Side-chain swaps in a minibinder against a DUF86 protein

The target, a DUF86 domain-containing protein from Bacillota: MVDKDILQRKLTFIDLKLRNLETLRLMERQEFLANFQFVDAAKYNLQVCIEALIDISNHVVARERWGIPGTSVDVVKLLVKHGVLNKDKELSLVQMVKFRNRIVHLYQEVDDNEIYRILQENLDDIRGFIQGVMATFIE

The starting minibinder, 64 residues long: MTPRQKRERRLRQLKDRAHKARAGMTPEKRQRIAKLTALAMLAVASDAEEFQRHADEAERELDQ

Backbone model:
Amino acid sequence: MVDKDILQRKLTFIDLKLRNLETLRLMERQEFLANFQFVDAAKYNLQVCIEALIDISNHVVARERWGIPGTSVDVVKLLVKHGVLNKDKELSLVQMVKFRNRIVHLYQEVDDNEIYRILQENLDDIRGFIQGVMATFIE
Amino acid sequence: MTPRQKRERRLRQLKDRAHKARAGMTPEKRQRIAKLTALAMLAVASDAEEFQRHADEAERELDQ
Repeated sequence: MVDKDILQRKLTFIDLKLRNLETLRLMERQEFLANFQFVDAAKYNLQVCIEALIDISNHVVARERWGIPGTSVDVVKLLVKHGVLNKDKELSLVQMVKFRNRIVHLYQEVDDNEIYRILQENLDDIRGFIQGVMATFIE
Repeated sequence: MTPRQKRERRLRQLKDRAHKARAGMTPEKRQRIAKLTALAMLAVASDAEEFQRHADEAERELDQ
């Protein structure tokens, strides 16, 4: 049984970080890549945004008693299994979770071009996560 | 409201104005405003003077 007030606060936090990423996505590629503070801000906001996604997912799985996930990837798959997330978003969200693991553990191997690509191509996956959780537990 | 909370509100308003006006801008103006908005965002929590400078400049671009 999910606490809506706690969930709403977590969803507000992830939305704020996603909006920061949406601001950064508006810059042209050369401008973004030429300025380390934009690249570092994108890395930070992506990491924190995906960490919030995992935190929300763990909260939901625990409160609904949908099992004990072994990894952060498992928790995303449980949300898909129980209809919170669309199956066709599973691969993309799993890849985002793995990407966060790379930032945390292999920071030097994260390519700035990959960051820019994620800003252009994958923010809708995070928005879809927010919408799926909102639709299932809030609305 | 704290001074930081006021700056965060101003930043949200700036992002909204920029979004609504975007279709009527040249590509060059869009890029200038995007960069200024990003710089204001980076400063919002920790550097009030830098935040105000970038936000003021972005608003001047929007007012043109």

The site is mostly helical. The target offers nonpolar Leu24, Leu26, Met27 and Phe38 among polar Asn20, Thr23 and Gln37 and acidic Glu28 and Glu31. The binder meets it mainly through helix 2, with help from helix 1.

Every structure and binding effect here is computed rather than measured. Each mutant is built from and compared with the reference, the best design so far. Swaps always name binder residues.

1. What does p.Lys15Gln do in helix 1? Prediction: The modelled interface improves greatly. Glutamine keeps lysine's hydrogen bonds to target Asn20 and Thr23, and rests against Arg19 instead of Thr23. Binder Arg12 now meets target Leu16 and binder Asp16 forms a salt bridge with target Arg19, although binder Gln31 loses its hydrogen bond to the target's Glu28 backbone. Removing a positive charge near Arg19 may let the helix settle. This mutant becomes the reference.

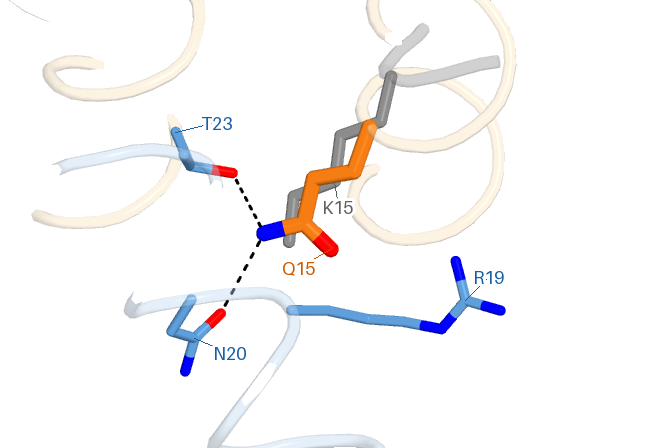
The p.Lys15Gln swap, old side chain gray and new orange, with target Arg19, Asn20 and Thr23 in blue. Dashes in these pictures mark polar contacts in a single prediction; the discussion ignores those that don't recur across predictions.

2. How does p.Ala38Phe fare in helix 2? Prediction: Binding is expected to be far weaker. Alanine lies against target Met27 and Phe38, whereas the mutant cannot be placed reliably. The space is probably too tight for a ring, and alanine stays.

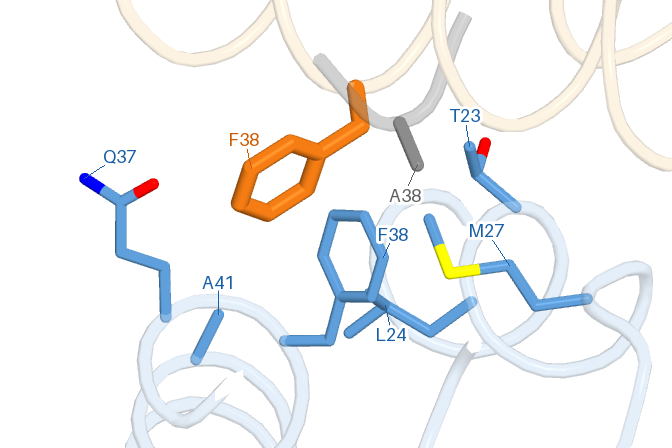
The p.Ala38Phe swap with target Leu24, Met27, Gln37 and Phe38.

3. What follows from p.Gln15Ser? Prediction: Computed affinity decreases sharply. Serine hydrogen-bonds to target Thr23 but gives up Asn20 and Arg19. Binder Arg12 leaves target Leu16 and sits near the like-charged Arg19, while binder Arg22 loses target Leu26. Serine seems too short to hold helix 1 in place, so glutamine remains.

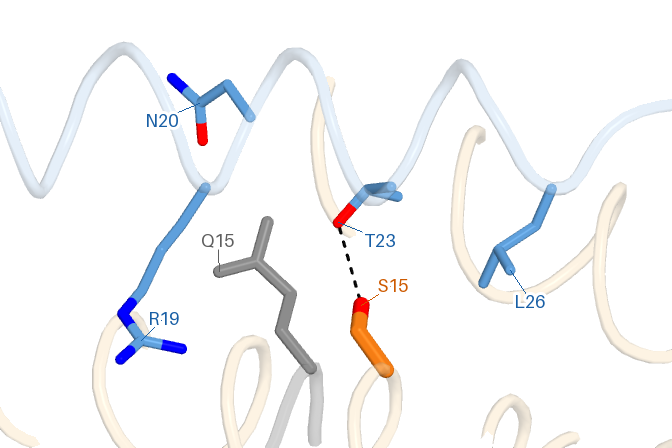
The p.Gln15Ser swap with target Arg19, Asn20 and Thr23.

4. What about p.Gln15Asn together with p.Ala34Ser? Prediction: The modelled interface deteriorates severely, and neither swap is kept. Gln15 engages target Arg19, Asn20 and Thr23, and binder Ala34 in helix 2 touches target Leu26; the mutant has no dependable bound arrangement. Shorter reach at 15 or a hydroxyl beside leucine could each be responsible.

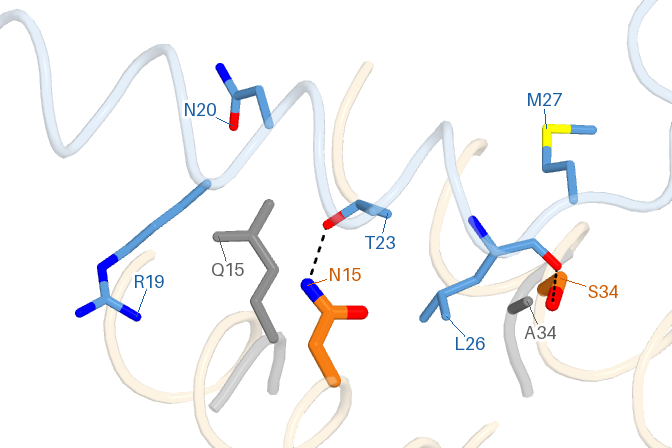
The p.Gln15Asn and p.Ala34Ser swaps with target Arg19, Asn20, Thr23 and Leu26.

5. How does helix 1 respond to p.Arg22Ala? Prediction: This swap is expected to enhance affinity. Arginine leans on target Leu26, which alanine only grazes. Binder Gln31 regains its hydrogen bond to the target's Glu28 backbone, while binder Ala38 loses target Met27. Shedding a long, charged side chain beside a nonpolar patch may let the binder seat better. The mutant is our new reference.

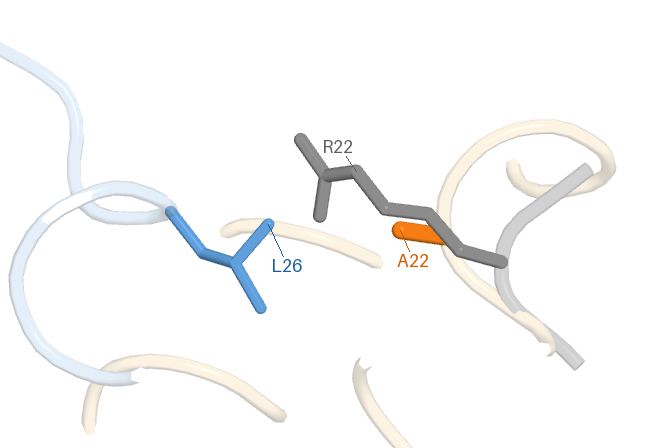
The p.Arg22Ala swap beside target Leu26.

6. What happens when p.Lys35Asp reverses a charge in helix 2? Prediction: Modelled binding is much weaker. Lysine lies along target Glu31 and forms a salt bridge with it; with aspartate, no trustworthy complex emerges. Two neighbouring acids would probably repel, and the reference keeps its lysine.

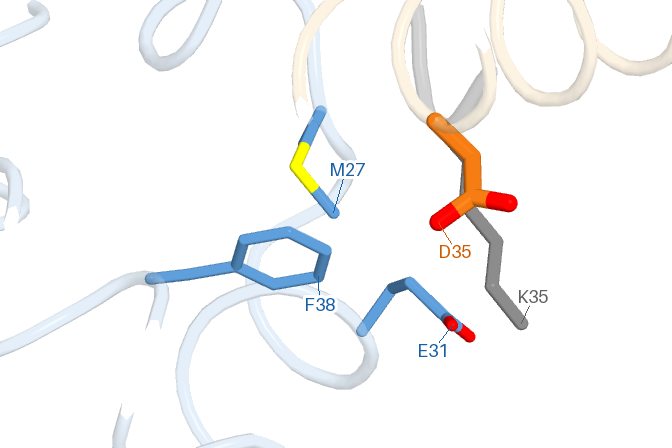
The p.Lys35Asp mutant laid onto the reference pose, with target Met27, Glu31 and Phe38.

7. Where do p.Gln31Ser in helix 2 and p.Glu50Ala in helix 3 take us? Prediction: Computed affinity increases. Serine preserves glutamine's contact and backbone hydrogen bond with target Glu28, and touches Met27 instead of Glu31. Binder Ala22 and Arg30 settle against target Leu26, and binder Lys35 reaches target Phe38. Position 50 has no lasting target contact before or after. A closer fit around serine is plausible, but the two effects cannot be separated. Both swaps enter the reference.

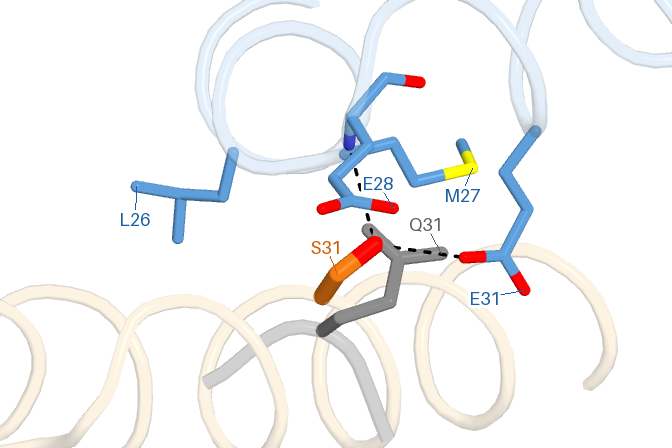
The p.Gln31Ser swap with target Leu26, Met27, Glu28 and Glu31.

8. What comes of p.Ala34Phe? Prediction: A large drop in affinity is expected. Alanine fits against target Leu26 and Met27, but the mutant's placement is uncertain. Even these hydrophobic neighbours apparently leave too little room for phenylalanine. The reference stands.

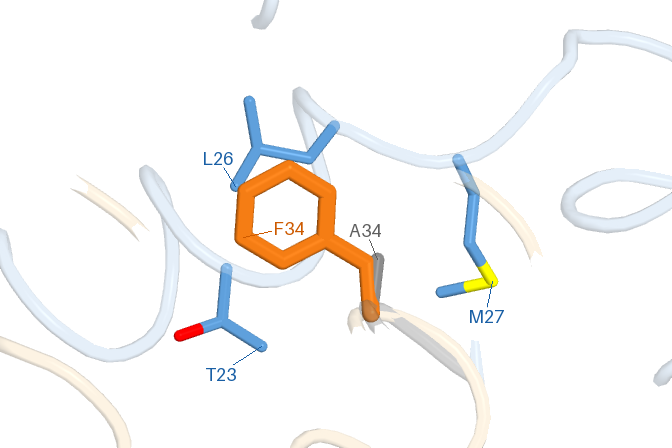
The p.Ala34Phe mutant laid onto the reference pose, with target Thr23, Leu26 and Met27.

9. Suppose p.Arg12Gln in helix 1 accompanies p.Thr37Ile in helix 2: what changes? Prediction: Modelled binding is about the same, and neither swap is adopted. Position 12 still touches target Leu16 and position 37 still touches target Thr23, though binder Ala22 loses target Leu26. Unless their effects cancel, neither the charge at 12 nor the hydroxyl at 37 seems essential.

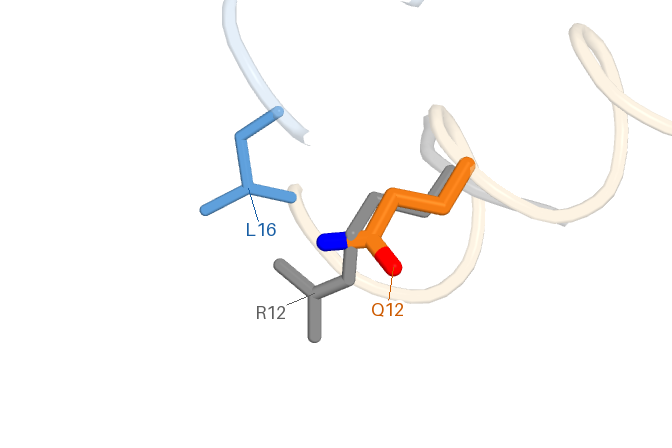
The p.Arg12Gln swap beside target Leu16.

10. What is the effect of p.His19Asn in helix 1? Prediction: Computed affinity is essentially unchanged. Histidine only brushes target Leu26, and asparagine makes similarly faint contact with target Glu22 and Leu26. This looks like a peripheral position, and histidine stays.

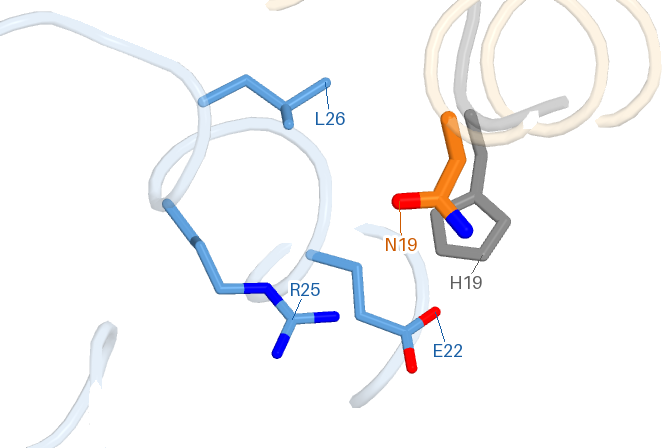
The p.His19Asn swap with target Glu22, Arg25 and Leu26.

11. How does p.Arg12Trp compare? Prediction: The modelled interface deteriorates. Arginine rests on target Leu16, whereas tryptophan lies against target Arg19. Since glutamine also keeps the Leu16 contact, a slender, flexible side chain may suit this spot better than a broad ring. Arginine is retained.

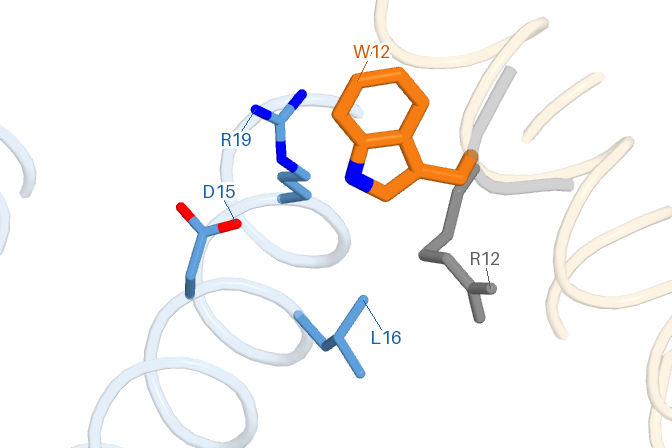
The p.Arg12Trp swap with target Asp15, Leu16 and Arg19.

12. What do p.Ala38Tyr and p.Leu42Tyr do to helix 2? Prediction: The pair is expected to reduce affinity greatly. Where alanine touches only target Phe38, tyrosine adds Leu24, Met27, Gln37 and Ala41. Yet binder position 42 loses its hold on target Gln37 and Phe38, and binder Ala22, Leu39 and Met41 lose target Leu26, Phe38 and Leu24, respectively. The ring at 38 may wedge the surfaces apart, though either swap could contribute. Both are dropped.

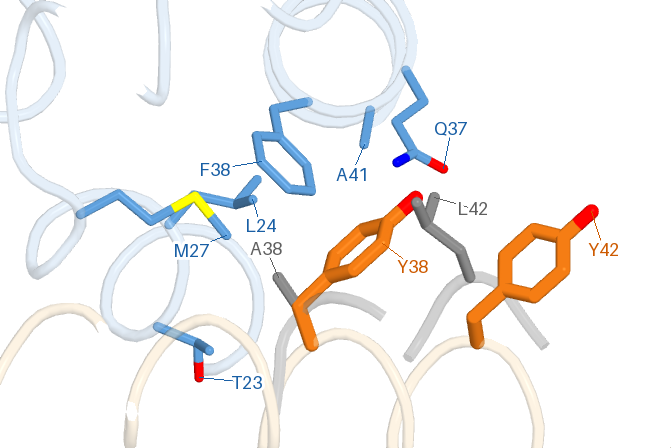
The p.Ala38Tyr and p.Leu42Tyr swaps with target Leu24, Met27, Gln37, Phe38 and Ala41.

13. What if p.Gln15Lys restores the starting residue? Prediction: Computed binding is far weaker. Glutamine touches target Arg19 and hydrogen-bonds to Asn20; lysine instead forms a salt bridge with target Glu31, elsewhere on the site. Binder Arg12 and Ala22 lose target Leu16 and Leu26, respectively. The new salt bridge thus probably reflects a displaced binder, and glutamine stays.

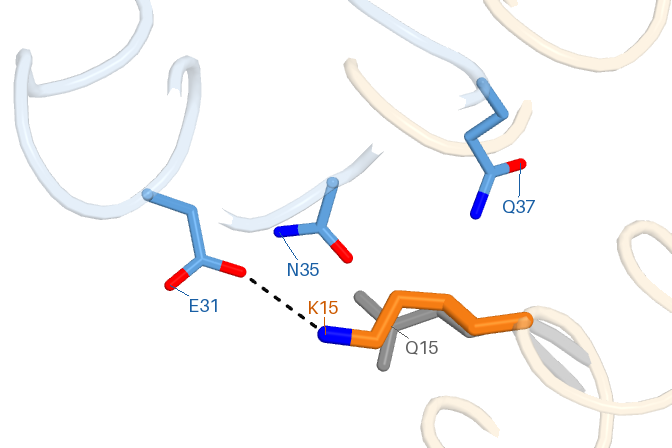
The p.Gln15Lys swap, with the old binder laid onto the new pose, beside target Glu31, Asn35 and Gln37.

14. How do p.Ser31Ala and p.Ala38Tyr behave together? Prediction: The modelled interface deteriorates markedly, leaving the reference as it is. Binder Ser31 engages target Met27 and Glu28, and binder Ala38 meets target Phe38, but the mutant's contacts cannot be assigned reliably. Losing a hydrogen-bonding hydroxyl, crowding position 38, or both could explain the result.

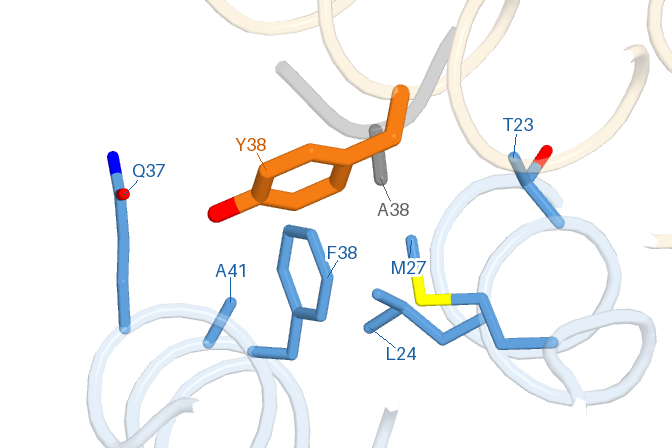
The p.Ala38Tyr swap with target Leu24, Met27, Gln37 and Phe38.

15. What does p.Leu39Phe bring to helix 2? Prediction: Expected affinity holds roughly level. Both side chains lie against target Phe38, so hydrophobic contact seems sufficient, with no evident bonus for pairing aromatic rings. Leucine remains.

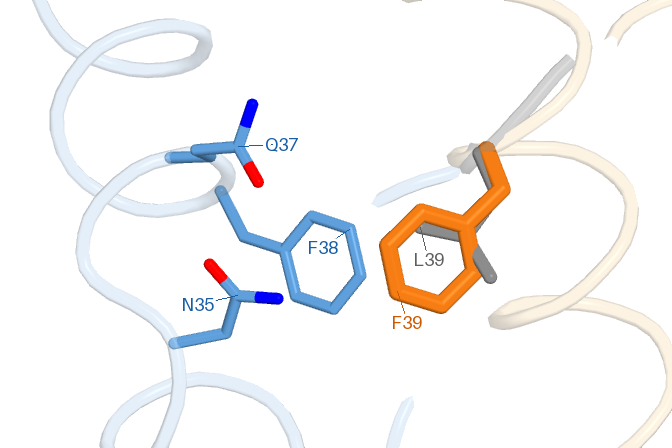
The p.Leu39Phe swap with target Asn35, Gln37 and Phe38.

16. How does p.Ala21Gly play out in helix 1? Prediction: Modelled binding hardly changes. Neither residue keeps in touch with the target, although neighbouring binder Ala22 loses target Leu26. Glycine generally destabilizes helices, but no clear cost appears here. The reference keeps alanine.

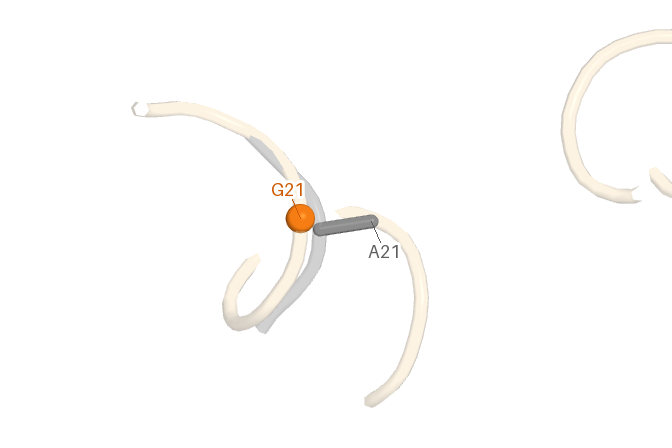
The p.Ala21Gly swap, with no target residue close enough to draw.

The best design overall is mutant 7, which carries p.Lys15Gln, p.Arg22Ala, p.Gln31Ser and p.Glu50Ala. Its interface is modelled with confidence, and its predicted binding is far stronger than that of the start.

Its sequence: MTPRQKRERRLRQLQDRAHKAAAGMTPEKRSRIAKLTALAMLAVASDAEAFQRHADEAERELDQ

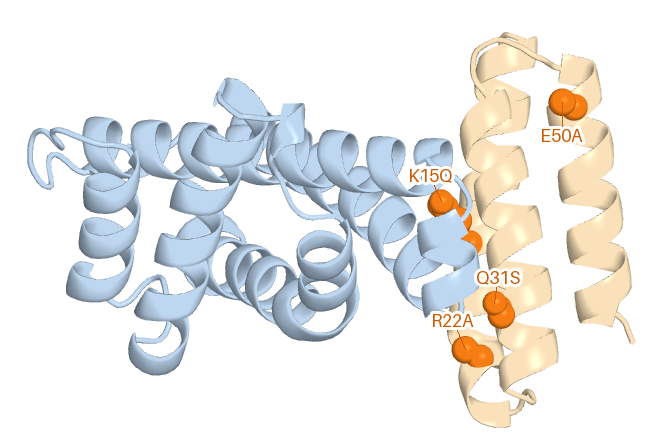
The whole final complex, target pale blue and binder pale orange, with side chains that differ from the start as orange spheres.

What, then, does this target want? In helix 1, the predictions favor glutamine at 15, neutral and long enough to lie against target Arg19 while hydrogen-bonding to Asn20. Nearby, binder Asp16 pairs with target Arg19, and a flexible side chain at 12 covers target Leu16. At 22, alanine is preferred to arginine.

In helix 2, they favor small alanines at 34 and 38, facing target Leu26, Met27 and Phe38, and lysine at 35 opposite target Glu31. Serine at 31 suits the target's Glu28 backbone, though its benefit is seen only alongside p.Glu50Ala. Hydrophobic binder Leu39, Met41 and Leu42 complete the contact around target Leu24 and Phe38.

The predictions argue against aromatic rings at 34 or 38, tryptophan at 12, aspartate at 35, and lysine or serine at 15. On this surface, a side chain that lets its neighbours fit appears to matter more than one that gathers extra contacts of its own.